The starting design was a 64-residue minibinder directed at an isochorismatase-like domain-containing protein from unclassified Hyphomicrobiales.

Target sequence: MTAVSASQRTLALIDVQNEYIAAGRPFCLAGIGPSLENCRRLLSHARQAGARIIHVKHVGDGPVFRRDSRESAFIDGFEPRSGEISIEKSKLSCYSNPVFAELLDEAAPGAVYVAGYGSTMCCMATVVDAPLFGHKLNFVHDASWARASGDLSEAELHRNAAAIMAIHGVAVTTAAVIDALASDHPTALAG

Starting design: SRRTITFDAPPGSRRARREAIIRELIRHGISPERAQELLDDGRATLTYEFDDRRNRLRVRVRLD

In silico complex, binder last:
Amino acid sequence: MTAVSASQRTLALIDVQNEYIAAGRPFCLAGIGPSLENCRRLLSHARQAGARIIHVKHVGDGPVFRRDSRESAFIDGFEPRSGEISIEKSKLSCYSNPVFAELLDEAAPGAVYVAGYGSTMCCMATVVDAPLFGHKLNFVHDASWARASGDLSEAELHRNAAAIMAIHGVAVTTAAVIDALASDHPTALAG
Amino acid sequence: SRRTITFDAPPGSRRARREAIIRELIRHGISPERAQELLDDGRATLTYEFDDRRNRLRVRVRLD
């Protein structure tokens, strides 16, 4: 492929890991259900459309996202398949792993869709960092969710995180992304 | 059955990283032609872990 790989679309799934659904754990997201279903829809349609899939895994040595624990494993159905890429990180931003920026540079000018968890943390850090790398990410705001903090609810924090990220990137919905994936024909675009 | 090959690769060069992956696949008994196919056709699952304190990129290659 030479000058006309412009149709390479990328889905980056950030930290879709058991820590967020494990009952009794401090990062468990009570309201995760609708957004997680949207992550499943995104993954299925991105695979069907032949988009590049990047699975980002947060791992740490502390009590949450502990390396090699059940909680750090990807949620059932979100395991990387053959030909898909995994990035591991221990910091908030996906850009802390230099391979992430390289992959997105390769995808340019194809659209990059970002979904996953948490919207106030790893998603926000990544979307805010993107302009430093010459990237503008499409944050799929209904395929993400936030951890409650103090008196602020999950929904309130998520709504605010999505609004902030829309300043630094492009806010999109799962339905719009699925429509975009379906309307692009890889061979026709390369022409 | 699945097989996983883990090794350290140069963090700053995409080309050197590809060469290291191919070398490691060959070291584990995969023909040069098959190693190229796995990378070109996306038939391997690649995992990248970067340790910024040690400036070390660890690569895991999972084969179907």

The binder's second strand ran alongside the target's Glu84–Glu88 strand, with backbone hydrogen bonds from binder Gly42, Ala44, Leu46 and Tyr48 to target Gly83, Ser86 and Glu88. Binder Tyr48 also lay against target Ile85, Ile87 and Val99, and Phe50 against Asn97 and Pro98. From the binder's first helix, Arg14 and Arg17 formed salt bridges with target Glu106 and Glu102, respectively.

Every structure here, and every verdict on whether binding rose, fell or held, was computed rather than measured. All substitutions were in the binder, each made on the parent sequence, meaning the best design up to that point.

## Design 1

With p.Phe50Glu/p.Asp52Ala, predicted binding was reduced. The binder could no longer be placed reliably, so its new contacts were unknown. In the parent sequence, Phe50 had covered target Asn97 and Pro98, while loop residue Asp52 had paired with target Lys91. Putting a charge beside the proline ring, removing the salt bridge, or both may have been responsible.

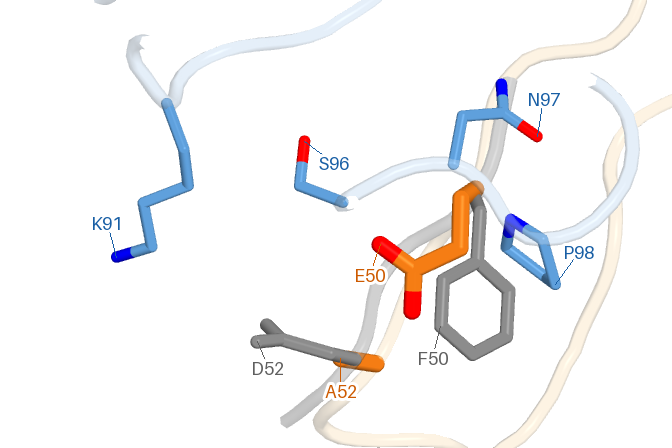
Close-up of p.Phe50Glu/p.Asp52Ala with target Lys91, Asn97 and Pro98, showing old side chains in gray, new ones in orange and target residues in blue. These views use one predicted model apiece and draw its polar contacts as dashes; the text goes by what most predictions agree on, which may be fewer bonds.

## Design 2

The p.Asp52Tyr/p.Asp64Gln design ranked lower, and its position on the target was uncertain. Tyrosine lacked the charge that Asp52 had offered target Lys91, and glutamine replaced the terminal aspartate that had hydrogen-bonded to target Ser82. Either change could have mattered.

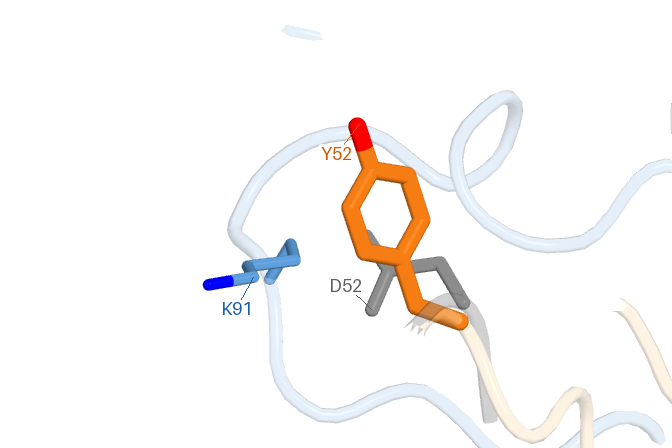
Close-up of p.Asp52Tyr with target Lys91.

## Design 3

Computed binding went down with p.Arg43Lys/p.Ala44Asp, and no dependable binding geometry emerged. Loop residue Arg43 had only grazed target Ser82, whereas the Ala44 backbone had bonded to target Gly83. A carboxylate may have been awkward where the strands began to pair, although the lysine could not be ruled out.

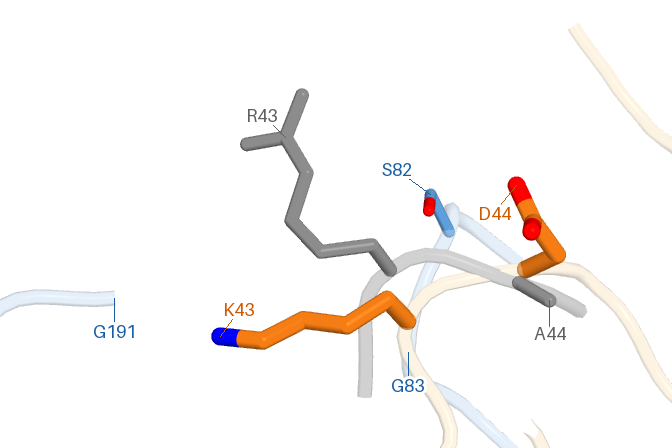
Close-up of p.Arg43Lys/p.Ala44Asp with target Ser82 and Gly83.

## Design 4

Alone, p.Ala44Phe left predicted binding essentially unchanged and was not kept. Phe44 preserved the backbone bond to target Gly83 and added one to Ser82. Elsewhere, binder Gly12 gained a hydrogen bond to target Glu102, and binder Arg17 a salt bridge to Glu106. The position evidently had room for a large ring, but the extra contacts brought no clear benefit.

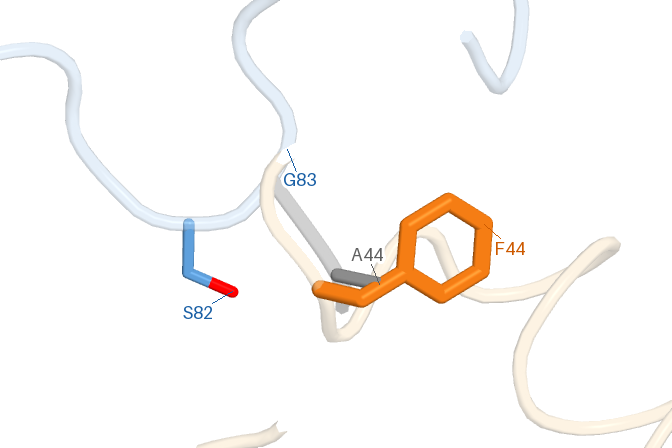
Close-up of p.Ala44Phe with target Ser82 and Gly83.

## Design 5

The single substitution p.Thr45Val improved predicted binding and entered the parent sequence. On the second strand, Thr45 had hydrogen-bonded to the backbone of target Arg81 and Ser82; Val45 instead rested against Pro80 and Arg81. Valine has nearly the same shape, with a methyl in place of the hydroxyl, so this patch of target loop apparently favored nonpolar contact over those hydrogen bonds.

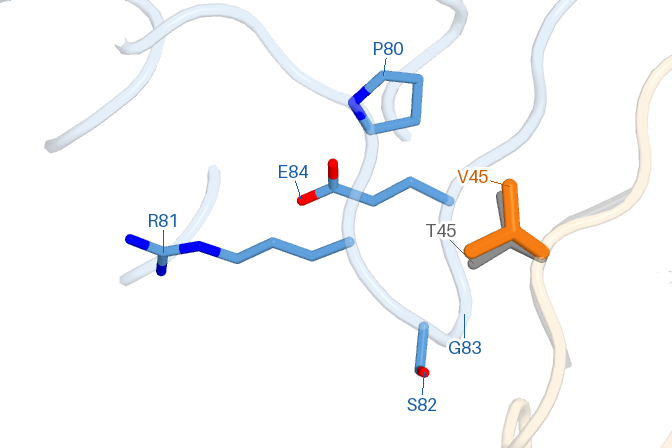
Close-up of p.Thr45Val with the target stretch from Pro80 to Glu84.

## Design 6

The combination p.Gly42Ala/p.Phe50Leu ranked below the parent sequence. Ala42 kept the loop's backbone bond to target Gly83 and fitted against that residue too. Leu50 still reached target Pro98 but lost the phenylalanine's contact with Asn97. Poorer coverage by the smaller side chain was a plausible cause, though it was not tested alone.

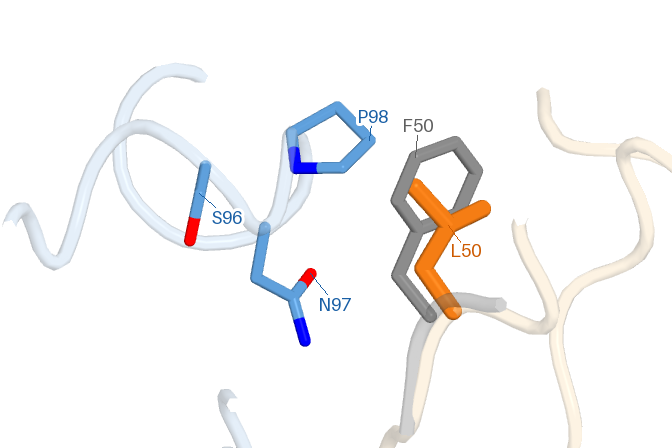
Close-up of p.Phe50Leu with target Ser96, Asn97 and Pro98.

## Design 7

For p.Glu49Arg/p.Asp52Glu, computed binding went up, and both substitutions were carried forward. Strand residue Glu49 had formed a salt bridge with target Arg67 while sitting close to the like-charged Glu88. Arg49 lay against both, now sharing its charge with Arg67 instead. Glu52 maintained the salt bridge to target Lys91. Relief of repulsion from Glu88 or the longer reach at position 52 might have explained the gain.

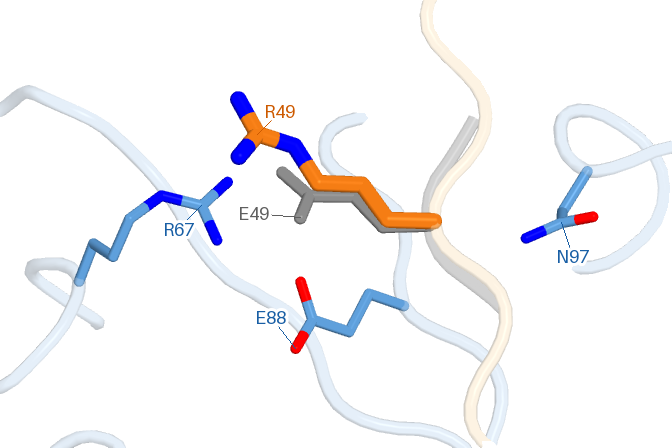
Close-up of p.Glu49Arg with target Arg67, Glu88 and Asn97.

## Design 8

Predicted binding fell sharply with p.Leu46Arg/p.Arg60His. Arg46 retained the backbone bond to target Ser86. Arg60, on the third strand, had by then only marginal contact with target Glu88, and histidine made no lasting contact. These small differences did not explain so large a drop, although a charge near the hydrophobic target Ile85 may have been costly.

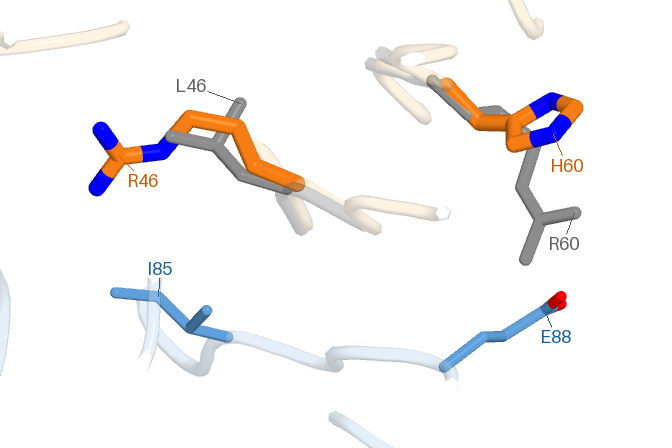
Close-up of p.Leu46Arg/p.Arg60His with target Ile85 and Glu88.

## Design 9

The p.Tyr48Pro/p.Phe50Ile design ranked far lower and had no trustworthy placement. Tyr48 had combined hydrophobic contact with target Ile85, Ile87 and Val99 with backbone bonds to Ser86, Glu88 and Asn97. Proline lacks both the aromatic ring and the backbone NH, so it probably disrupted packing and strand pairing together. Isoleucine also removed the ring that had covered target Asn97 and Pro98.

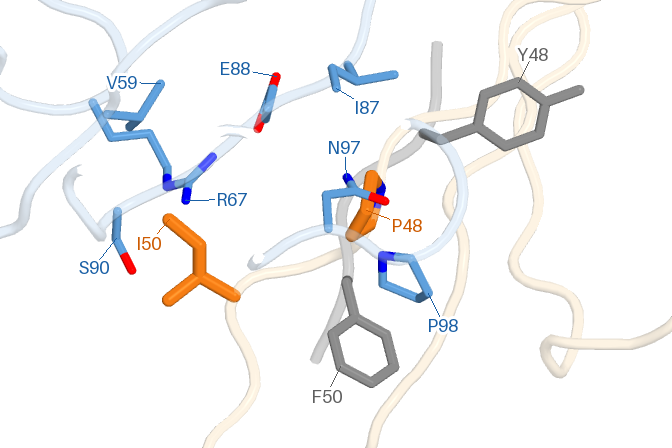
Close-up of p.Tyr48Pro/p.Phe50Ile laid onto the parent sequence's pose, with target Ile87, Glu88, Asn97 and Pro98.

## Design 10

Together, p.Arg14Ser/p.Leu46Val were expected to help and were adopted. In the first helix, Ser14 replaced the arginine's salt bridge to target Glu106 with a hydrogen bond, and binder Arg17 gained contact with target Val99. Val46 kept the backbone bond to target Ser86. The short serine may have let the helix settle closer, or the beta-branched valine may have steadied the strand.

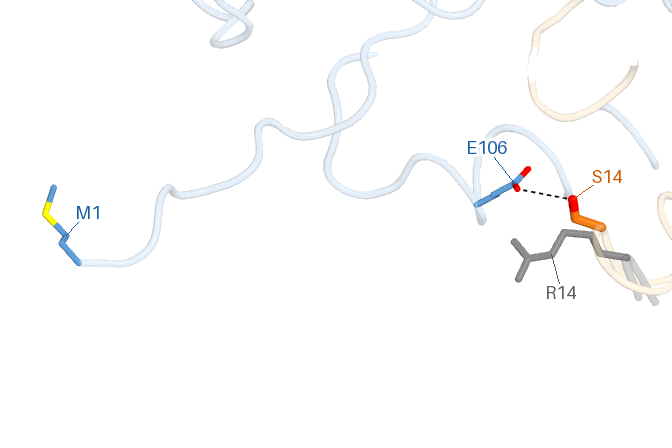
Close-up of p.Arg14Ser with target Met1 and Glu106.

## Design 11

With p.Ala44Val/p.Arg56Leu the design ranked higher and became the parent sequence. Val44 made the same backbone bond to target Gly83 as alanine, and neither residue at third-strand position 56 touched the target consistently. The contacts left the improvement unexplained, though valine's preference for strands may have contributed.

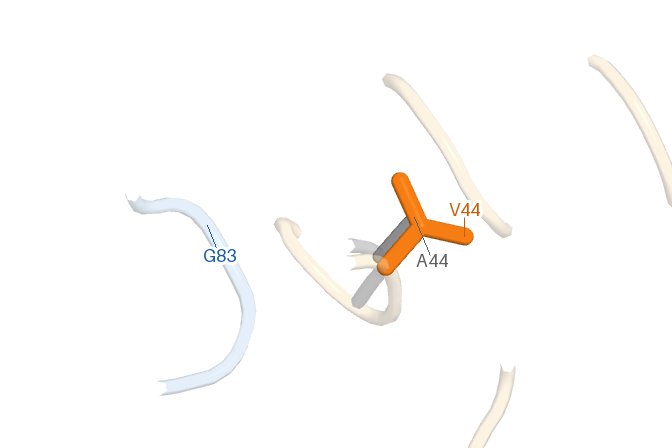
Close-up of p.Ala44Val with target Gly83.

## Design 12

Computed binding stayed about level with p.Asp8Glu/p.Gly42Lys, so the parent sequence stood. Position 8, on the first strand, had no sustained target contact before or after. Lys42 preserved the backbone bond to target Gly83 and leaned against it. This tolerance suggested that Phe50's replacement, more than the loss of glycine, had hurt design 6.

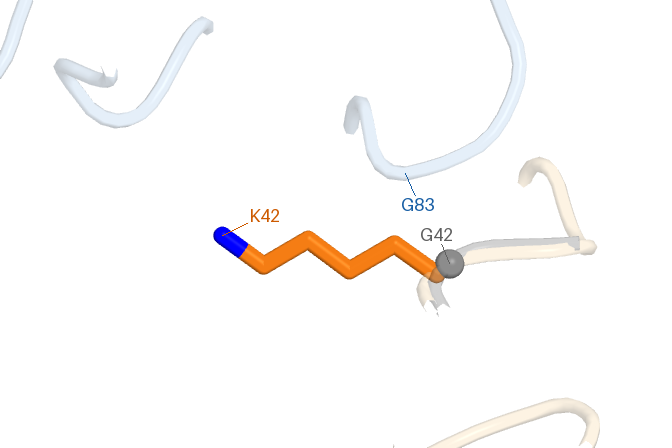
Close-up of p.Gly42Lys with target Gly83.

## Design 13

Predicted binding was improved by p.Ala16Gln/p.Leu63Ile, and both were retained. Neither position 16 in the first helix nor position 63 in the third strand engaged the target, with the old residues or the new. Binder Ser14, however, gained a backbone hydrogen bond to target Glu102. The effect was presumably indirect, perhaps a small adjustment of the fold.

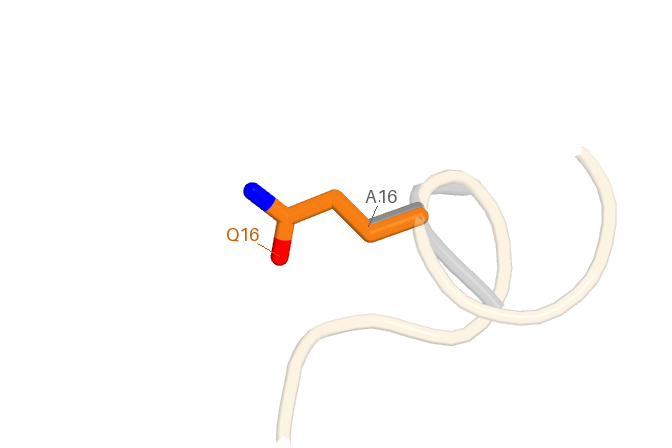
Close-up of p.Ala16Gln, with no target residue near enough to be drawn.

## Design 14

The p.Phe50Tyr/p.Arg53Ala design ranked about even with the parent sequence and was set aside. Tyr50 covered target Asn97 and Pro98 as phenylalanine had, while loop position 53 made no persistent contact with either side chain. The aromatic ring seemed sufficient, with no evident benefit from a hydroxyl.

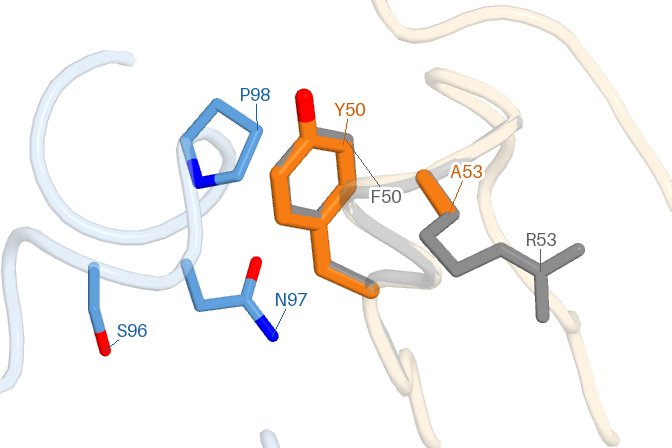
Close-up of p.Phe50Tyr/p.Arg53Ala with target Ser96, Asn97 and Pro98.

## Design 15

Introducing p.Arg49Asp/p.Arg62Gln was expected to hurt considerably. Asp49 restored a salt bridge to target Arg67 but again placed a negative charge beside Glu88. On the third strand, Gln62 lost the arginine's hydrogen bond to the backbone of target Pro80. The result fitted design 7 in suggesting that an acid was the poorer choice at position 49, but the lost bond could also have accounted for it.

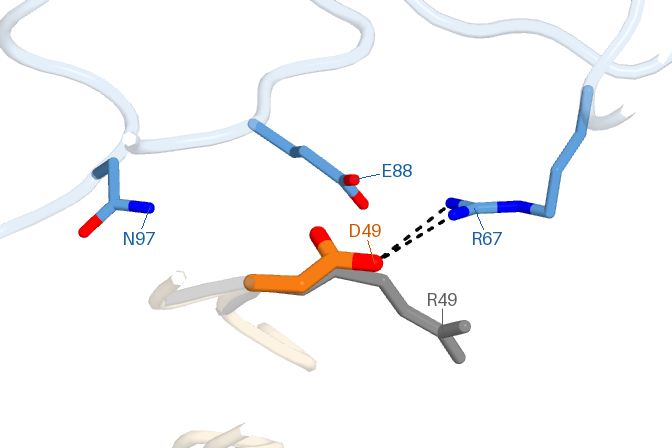
Close-up of p.Arg49Asp with target Arg67, Glu88 and Asn97.

## Final design and target preferences

Design 13 was the best overall, ranking far above the start with a confidently predicted interface. It carried p.Arg14Ser/p.Ala16Gln/p.Ala44Val/p.Thr45Val/p.Leu46Val/p.Glu49Arg/p.Asp52Glu/p.Arg56Leu/p.Leu63Ile.

Final sequence: SRRTITFDAPPGSSRQRREAIIRELIRHGISPERAQELLDDGRVVVTYRFDERRNLLRVRVRID

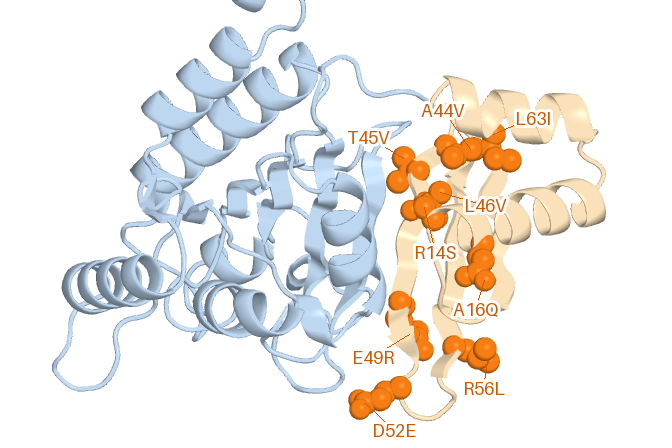
The whole final complex, with the target in pale blue, the binder in pale orange and side chains that differ from the start as orange spheres.

The predictions favored an unbroken binder strand paired with target Gly83 to Glu88, with valines at binder positions 44 to 46. Only Val45, against target Pro80 and Arg81, was shown to improve the ranking by itself. They also favored keeping Tyr48 over target Ile85, Ile87 and Val99, and an aromatic residue at 50 over Asn97 and Pro98.

Around this core, the preferred binder had arginine at 49 beside target Glu88, an acid at 52 facing Lys91, and Arg62 and Asp64 bonding to Pro80 and Ser82. Its helix presented Ser14 and Arg17 to the acidic patch of target Glu102 and Glu106.

The changes to avoid, each seen only in combination with another, were proline at 48, a nonaromatic residue at 50, an uncharged one at 52, aspartate at 44 or 49, arginine at 46, and loss of Arg62.